# Substitutions in a minibinder against shikimate kinase

The target was shikimate kinase from Eubacteriales.

Target sequence: MNNIILIGMMGSGKTTIGPILASRLGYRFIDMDALIESMQGMTIQRIFDMYGEAHFRKLEMDLTSRLSSVNSAVISTGGGIVTNAQNTLELRTLGKVIYLKASIEQLEANLGGNFDNRPMLQKHSLHAILNVRQGLYEAAANVVVEIDGKTSDALAEEIIDAISM

Starting binder sequence: SRRRRAFEEQAREYLRSIQRLVDRARRRGGGIPGMSEDAFQNLLFNVALLKQLIRDYESGRYIPPQ

Predicted structure:
């Protein structure tokens, strides 16, 4: 499978870098969170509010398994996708997993204090979430790309170079 | 490529990767720099879940998506 899977915290630039990378590769861009929202007819925030986190994680898992036939795509994942080892393993069988790693300072700058449609940030600090997830991102990744201080174009080139090795 | 062969290869690689992080944490006195005890315990929990998934696959209780 030749897909490229983007993982990382909210604010790491998956939905900014992803389309640029897809365009350069001639690939489709798939945003898993957007696809869940489309299929449910409501926002991620609303899904959490009405049905809870466990329900959203089930929707994530169902979508992950439905991607099994997808090729030539850049796939942006939700920030919590790695908290389920089954999803991580299935994504690694679909393609190369790229961790977009950012400092807390860079994540805060990118988010600009806007936690709309980010229900995990309604209950937990960015630092607390990253502290729990950092090891899981590192273990899941085939490639780690540090994003701090780099443009989206430079990051797309770095990713292309890394996956061509 | 064959999905089943890819799944088995990735299961091995992912388990090895996550185990290496656990081993590094143990060598440094039970923590990776910047990793809390809660984060370390969550890593161990995910190792256990992954091992159980692999056992379920080997017994036929889990079938990877086609």
């Amino acid at each position: 499978m030749n897909n490229i899977i983007l993982i990382g915290m909210m604010g790491s630039g998956k939905t900014t870098i992803g389309p640029i990378l897809a365009s350069r590769l001639g690939y489709r861009f798939i945003d898993m969170d957007a696809l869940i929202e489309s299929m449910q007819g409501m926002t991620i925030q609303r899904i959490f509010d009405m049905y809870g986190e466990a329900h959203f994680r089930k929707l994530e898992m169902d979508l992950t398994s439905r991607l099994s036939s997808v090729n030539s795509a850049v796939i942006s994942t939700g920030g919590g996708i790695v908290t389920n080892a089954q999803n991580t393993l299935e994504l690694r069988t679909l393609g190369k997993v790229i961790y977009l790693k950012a400092s807390i300072e860079q994540l805060e700058a990118n988010l600009g204090g806007n936690f709309d449609n980010r229900p995990m940030l309604q209950k937990h600090s960015l630092h607390a979430i990253l502290n729990v997830r950092q090891g899981l991102y590192e273990a899941a990744a085939n490639v780690v790309v540090e994003i701090d201080g780099k443009t989206s174009d430079a990051l797309a080139e770095e990713i292309i170079d890394a996956i061509s090795m | 490529s064959r999905r089943r062969r890819a799944f088995e290869e990735q299961a091995r690689e992912y388990l090895r990767s996550i185990q290496r992080l656990v081993d590094r944490a143990r060598r440094r006195g039970g923590g990776i720099p910047g990793m809390s005890e809660d984060a370390f315990q969550n890593l161990l929990f995910n190792v256990a879940l992954l091992k159980q998934l692999i056992r379920d696959y080997e017994s036929g209780r889990y079938i990877p998506p086609q």

All structures and binding outcomes below are computed predictions, with no experimental measurements behind them.

## Round 1: A11G

Ala11, in the binder's first helix, packed against target Leu89. The A11G variant was predicted to bind less tightly than the starting design, which remained the running best. No reliable pose emerged. Glycine probably cost both a nonpolar contact and some helix stability.

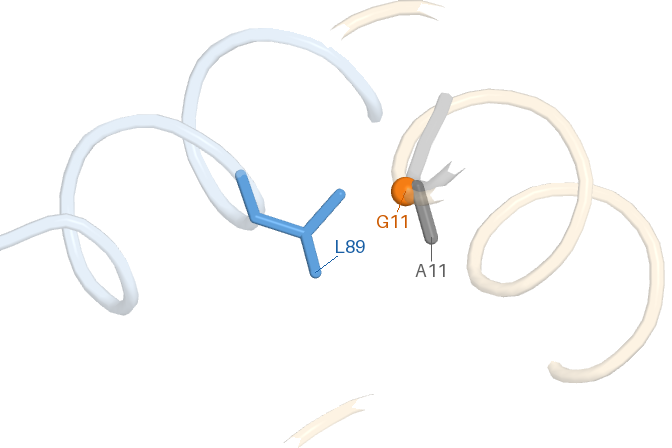
A11G beside Leu89, with the old side chain gray, the new one orange and target residues blue. Dashes in these pictures mark polar contacts in a single prediction; the text counts only contacts that most of the models share.

## Round 2: E13S, L43V, Y62F

Binder Glu13 formed a salt bridge with target Arg92, Leu43 grazed Gly135 and Leu136, and Tyr62 lay against Gln86 while hydrogen-bonding to Glu90. The triple variant was predicted to bind worse and was dropped. Its placement was uncertain. Losing the charge and the hydroxyl may have mattered, but the substitutions could not be separated.

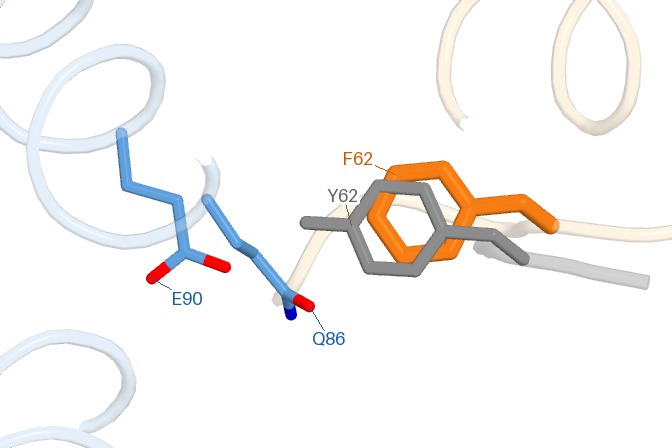
Y62F with target Gln86 and Glu90.

## Round 3: L50W, P65L, Q66G

Binder Leu50 lightly touched target Ala85 and Leu89. In the tail, Pro65 rested on Ser65 and Glu90, and Gln66 brushed Ser68. Together, the substitutions appeared to impair modeled binding and were discarded. No dependable pose resulted; tryptophan's bulk or a more flexible tail could have contributed.

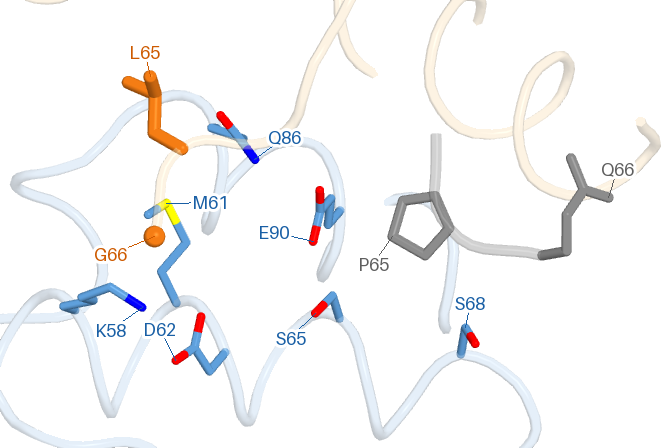
P65L and Q66G laid onto the earlier pose, near target residues including Ser65, Ser68 and Glu90.

## Round 4: I18V

Ile18, in the binder's first helix, contacted target Ala139. According to the prediction, I18V made the binder worse at holding the target, so isoleucine stayed. The variant could not be placed reliably. Valine, one carbon shorter, may have left this nonpolar site underfilled.

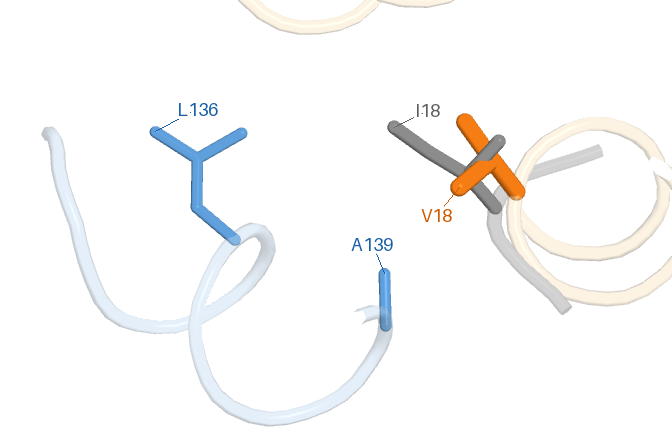
I18V with target Leu136 and Ala139.

## Round 5: D38E

Asp38, in the binder's second helix, had no consistent target contact. Relative to the running best, D38E strengthened the predicted association and was carried forward. Glu38 also lacked a consistent partner, while binder Phe7 and Gln10 lost their packing on target Thr93. The contacts did not explain the gain, though glutamate generally suits helices better than aspartate.

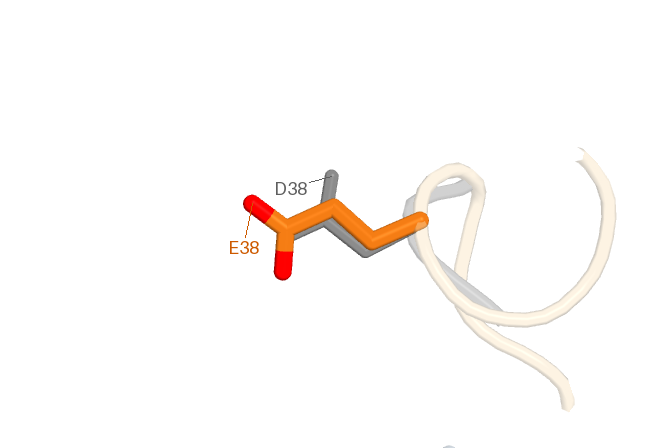
D38E, with no target residue close enough to be drawn.

## Round 6: Y14F

Tyr14, in the binder's first helix, lay against target Ala85, Thr88, Leu89, Arg92, Ala139 and Ala140. After Y14F, the binder showed a predicted loss in affinity, and tyrosine was retained. No reliable pose was found. Because only the hydroxyl was removed, its bulk or polarity likely mattered, although no hydrogen bond had been identified for it.

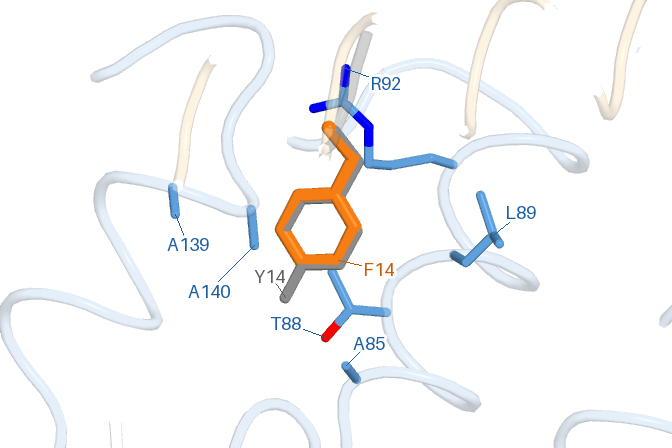
Y14F among target Ala85, Thr88, Leu89, Arg92, Ala139 and Ala140.

## Round 7: A39G

Ala39, in the binder's second helix, packed against target Val132. The modeled A39G complex held together far more tightly and became the running best. Gly39 only skimmed Asn131 and Val132. In the nearby binder loop, a backbone-to-backbone hydrogen bond from Ser36 to Asn131 replaced the earlier bonds that Gly34 and Ser36 made to that residue. Removing the methyl group probably let the two backbones settle together.

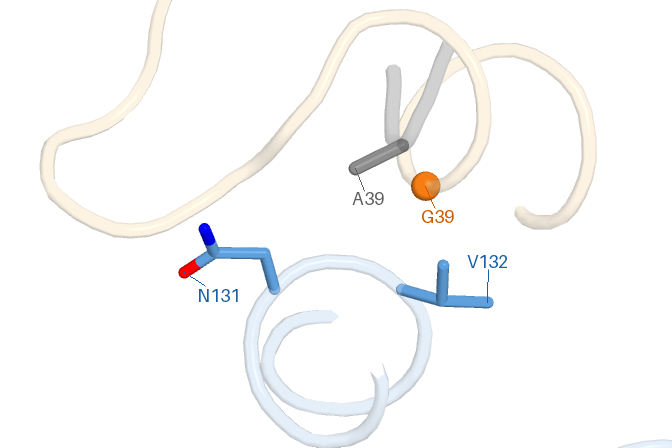
A39G with target Asn131 and Val132.

## Round 8: L21K

Leu21, in the binder's first helix, covered target Gly135, Glu138 and Ala139. The L21K variant was expected to bind much worse and was rejected. It had no trustworthy pose. Burying a charge against glycine and alanine likely cost more than any attraction to Glu138 could repay.

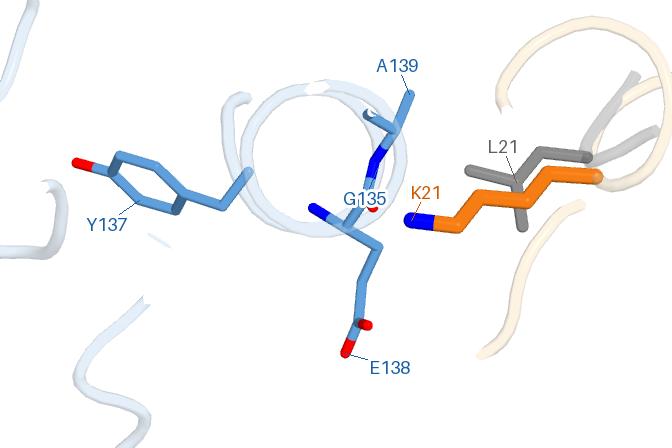
L21K laid onto the earlier pose, near target Gly135, Tyr137, Glu138 and Ala139.

## Round 9: I18L, R24E, N42L

Binder Ile18 contacted target Ala139, Arg24 had no regular partner, and Asn42, in the second helix, grazed Val132 and Leu136. In the model, the combination appeared to enhance binding, and all three substitutions were kept.

Leu18 still met Ala139, Glu24 remained unpaired, and Leu42 packed against Thr83 and Leu136. Binder Phe7 and Gln10 regained Thr93, while Ser17 lost its hydrogen bond to the Ala139 backbone and Leu21 lost Glu138 and Ala139. The nonpolar packing at position 42 was a plausible cause, but it was not tested alone.

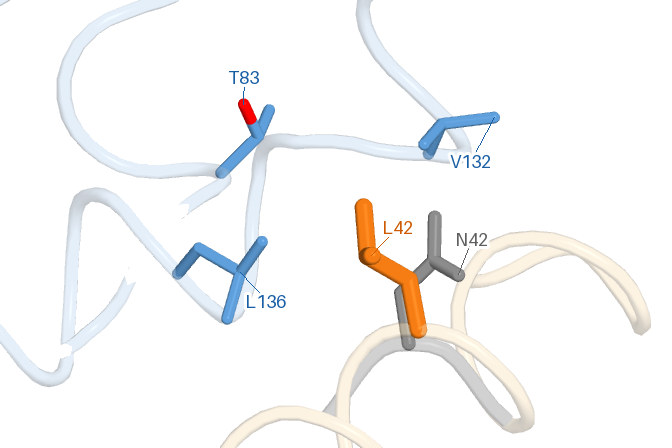
N42L with target Thr83, Val132 and Leu136.

## Round 10: G39M

Binder Gly39 made only glancing contact with target Asn131 and Val132. According to the prediction, G39M made the binder much worse at holding the target, so glycine stayed. Met39 packed against Val132 and Gly135, but Ser36 lost its backbone hydrogen bond and packing with Asn131. As the alanine result also suggested, a side chain here probably held the neighboring loop out of position.

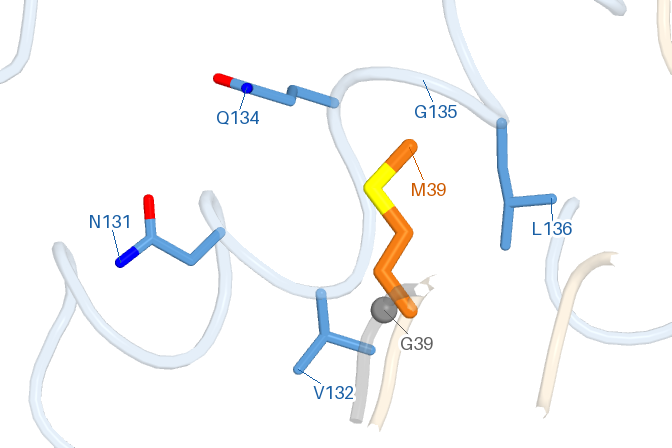
G39M beside target Asn131, Val132, Gln134, Gly135 and Leu136.

## Round 11: Y62F

Tyr62, in the binder's tail, hydrogen-bonded to target Glu90. Relative to the running best, Y62F alone weakened the predicted association and was not kept. Phe62 only brushed Gln86 and Glu90, although binder Asn46 gained contact with Asn84. The hydroxyl likely anchored the ring to the carboxylate, and its loss may also have contributed in round 2.

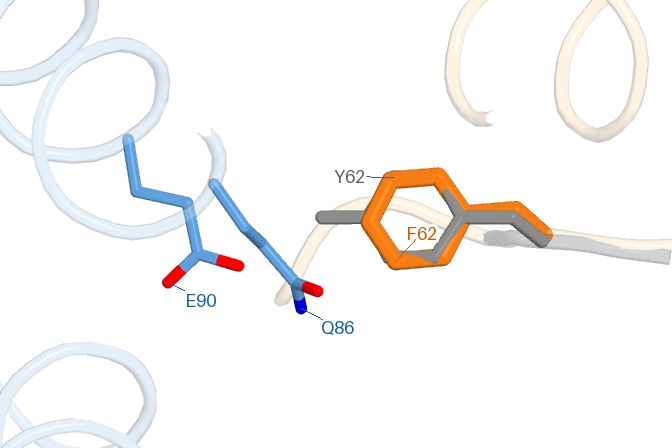
Y62F beside target Gln86 and Glu90.

## Round 12: N46D

Asn46, in the binder's second helix, hydrogen-bonded to the backbone of target Thr83 and Ala85 and packed against Ala85. After N46D, the binder showed a large loss in computed affinity, and the variant was discarded. Its pose was uncertain. Aspartate has a similar shape but lacks the amide hydrogen-bond donor, and it probably placed an unfavorable charge beside backbone carbonyls.

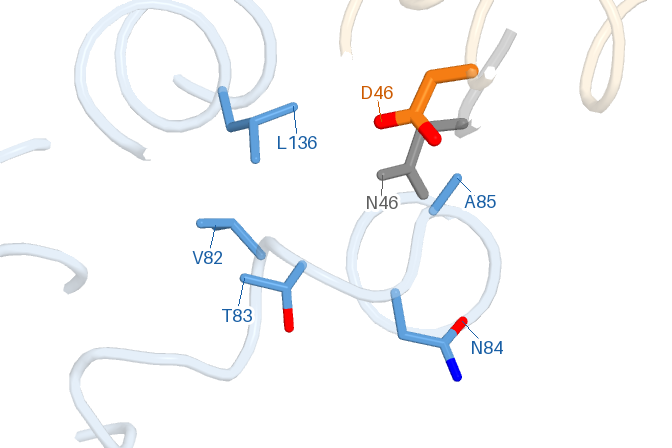
N46D with target Val82, Thr83, Asn84, Ala85 and Leu136.

## Round 13: Q10M

Gln10, in the binder's first helix, packed against target Arg92 and Thr93 and hydrogen-bonded to Arg92. The Q10M complex was predicted to be less tight than the running best, so glutamine remained. Met10 kept only Thr93, and binder Arg3 lost its hydrogen bond to the Ser68 backbone. Methionine's nonpolar tip was likely a poor partner for arginine.

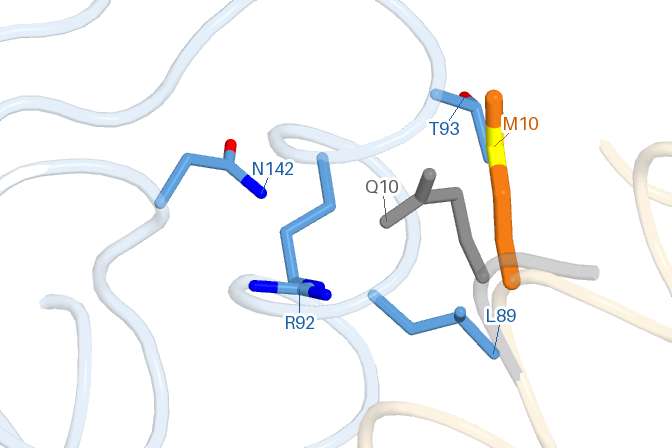
Q10M with target Leu89, Arg92, Thr93 and Asn142.

## Round 14: A6F

Ala6, early in the binder's first helix, scarcely reached target Thr93. The A6F variant was predicted to bind better, and it became the running best. Phe6 packed against Thr93, likely covering surface that alanine had left exposed. Binder Arg3 again lost its bond to Ser68, suggesting that this bond was dispensable.

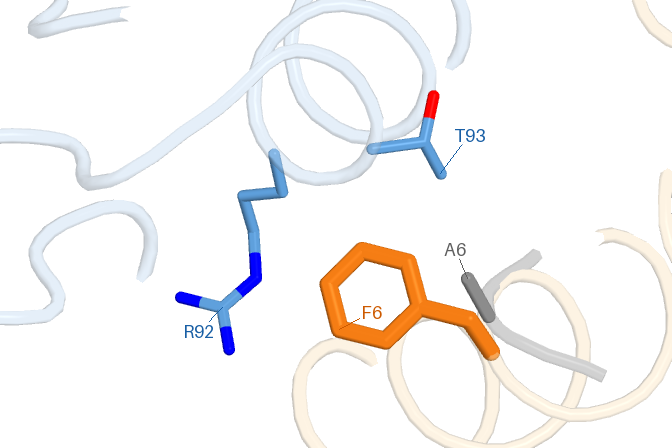
A6F with target Arg92 and Thr93.

## Round 15: F7S, S17N, L53N

Binder Phe7 packed against target Leu89 and Thr93, Ser17 against Ala139, and Leu53 against Gln86. The modeled combination appeared to impair binding severely and was rejected.

Ser7 hydrogen-bonded through backbone to Thr93, Asn17 packed on Ala139 and bonded to its backbone, and Asn53 bonded to Gln86. However, binder Phe6 shifted from Thr93 to Leu89, Gln10 lost Thr93, and Tyr62 lost its bond to Glu90. The new polar contacts apparently could not replace the lost packing, though no single substitution could be blamed.

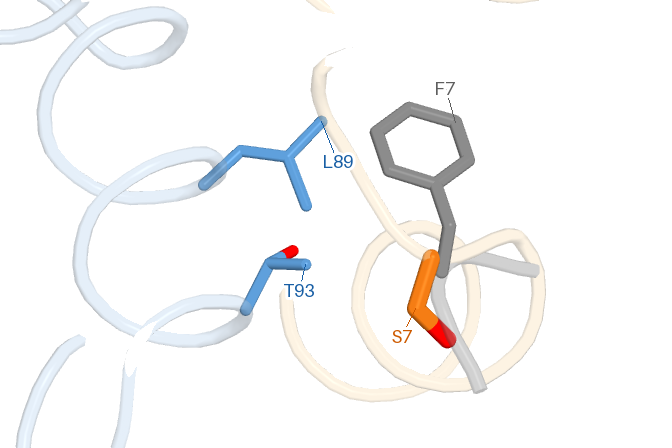
F7S with target Leu89 and Thr93.

## Round 16: N46V

Binder Asn46 still bonded to the backbone of target Thr83 and Ala85. According to the prediction, N46V made the binder far worse at holding the target, and asparagine stayed. No credible pose emerged. Valine's side chain cannot hydrogen-bond, so this result and N46D together pointed to a need for the neutral amide.

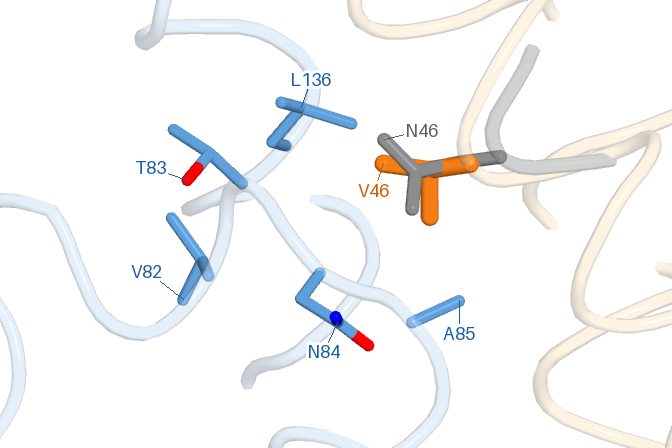
N46V laid onto the earlier pose, near target Val82, Thr83, Asn84, Ala85 and Leu136.

## Round 17: Y14M

Binder Tyr14 spanned target Ala85, Thr88, Leu89, Arg92, Ala139 and Ala140. Relative to the running best, Y14M greatly weakened the predicted association and was dropped. Met14 kept Thr88, Leu89 and Arg92 but lost the alanines. New packing of binder Asn46 on Leu136 and Leu50 on Ala85 did not compensate. Taken with Y14F, this suggested that the site needed both ring and hydroxyl.

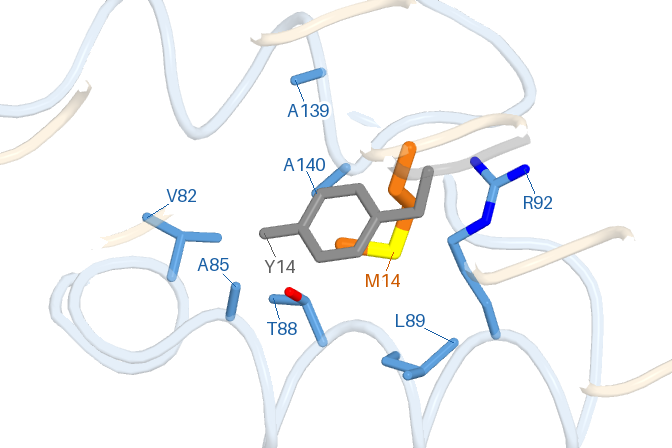
Y14M among target Val82, Ala85, Thr88, Leu89, Arg92, Ala139 and Ala140.

## Final design and interface preferences

The best design came from round 14 and carried A6F, I18L, R24E, D38E, A39G and N42L. It was predicted to bind far better than the starting design, with a confidently modeled interface.

Final binder sequence: SRRRRFFEEQAREYLRSLQRLVDEARRRGGGIPGMSEEGFQLLLFNVALLKQLIRDYESGRYIPPQ

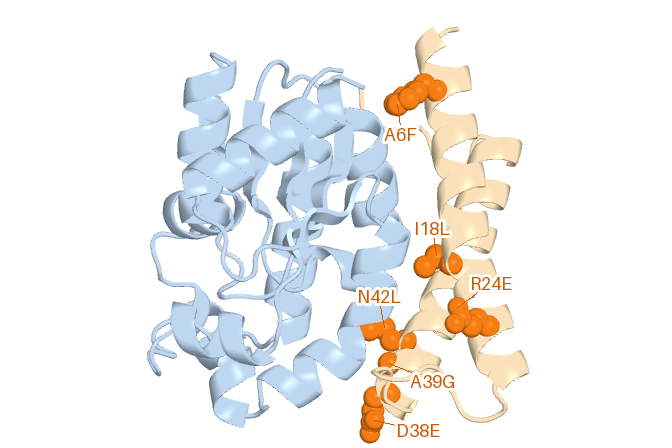
The final complex, with the target pale blue, the binder pale orange and the side chains that differ from the start as orange spheres.

On the binder's first helix, the predictions favored tyrosine at 14, bridging the target's Ala85–Arg92 stretch and Ala139–Ala140. They favored nonpolar side chains around it: Phe6 on Thr93, Ala11 on Leu89, Leu21 on Gly135, and something larger than valine at 18 against Ala139. Glycine suited position 39, apparently letting Ser36 pair with the backbone of target Asn131, and glutamate was preferred to aspartate at 38.

The favored polar anchors were binder Asn46 against the Thr83 and Ala85 backbone, Gln10 against Arg92, and Tyr62 against Glu90. The best design also used Phe7 on Leu89 and Thr93, Glu13 with Arg92, Leu42 on Thr83 and Leu136, and Leu53 on Gln86, although these were varied only in combination.

The predictions argued against bulk at 39, lysine at 21, glycine at 11, replacing Tyr14 or Asn46, and stripping the polar groups from 10 or 62. Extra contacts did not help when they came at the cost of existing packing or backbone pairing.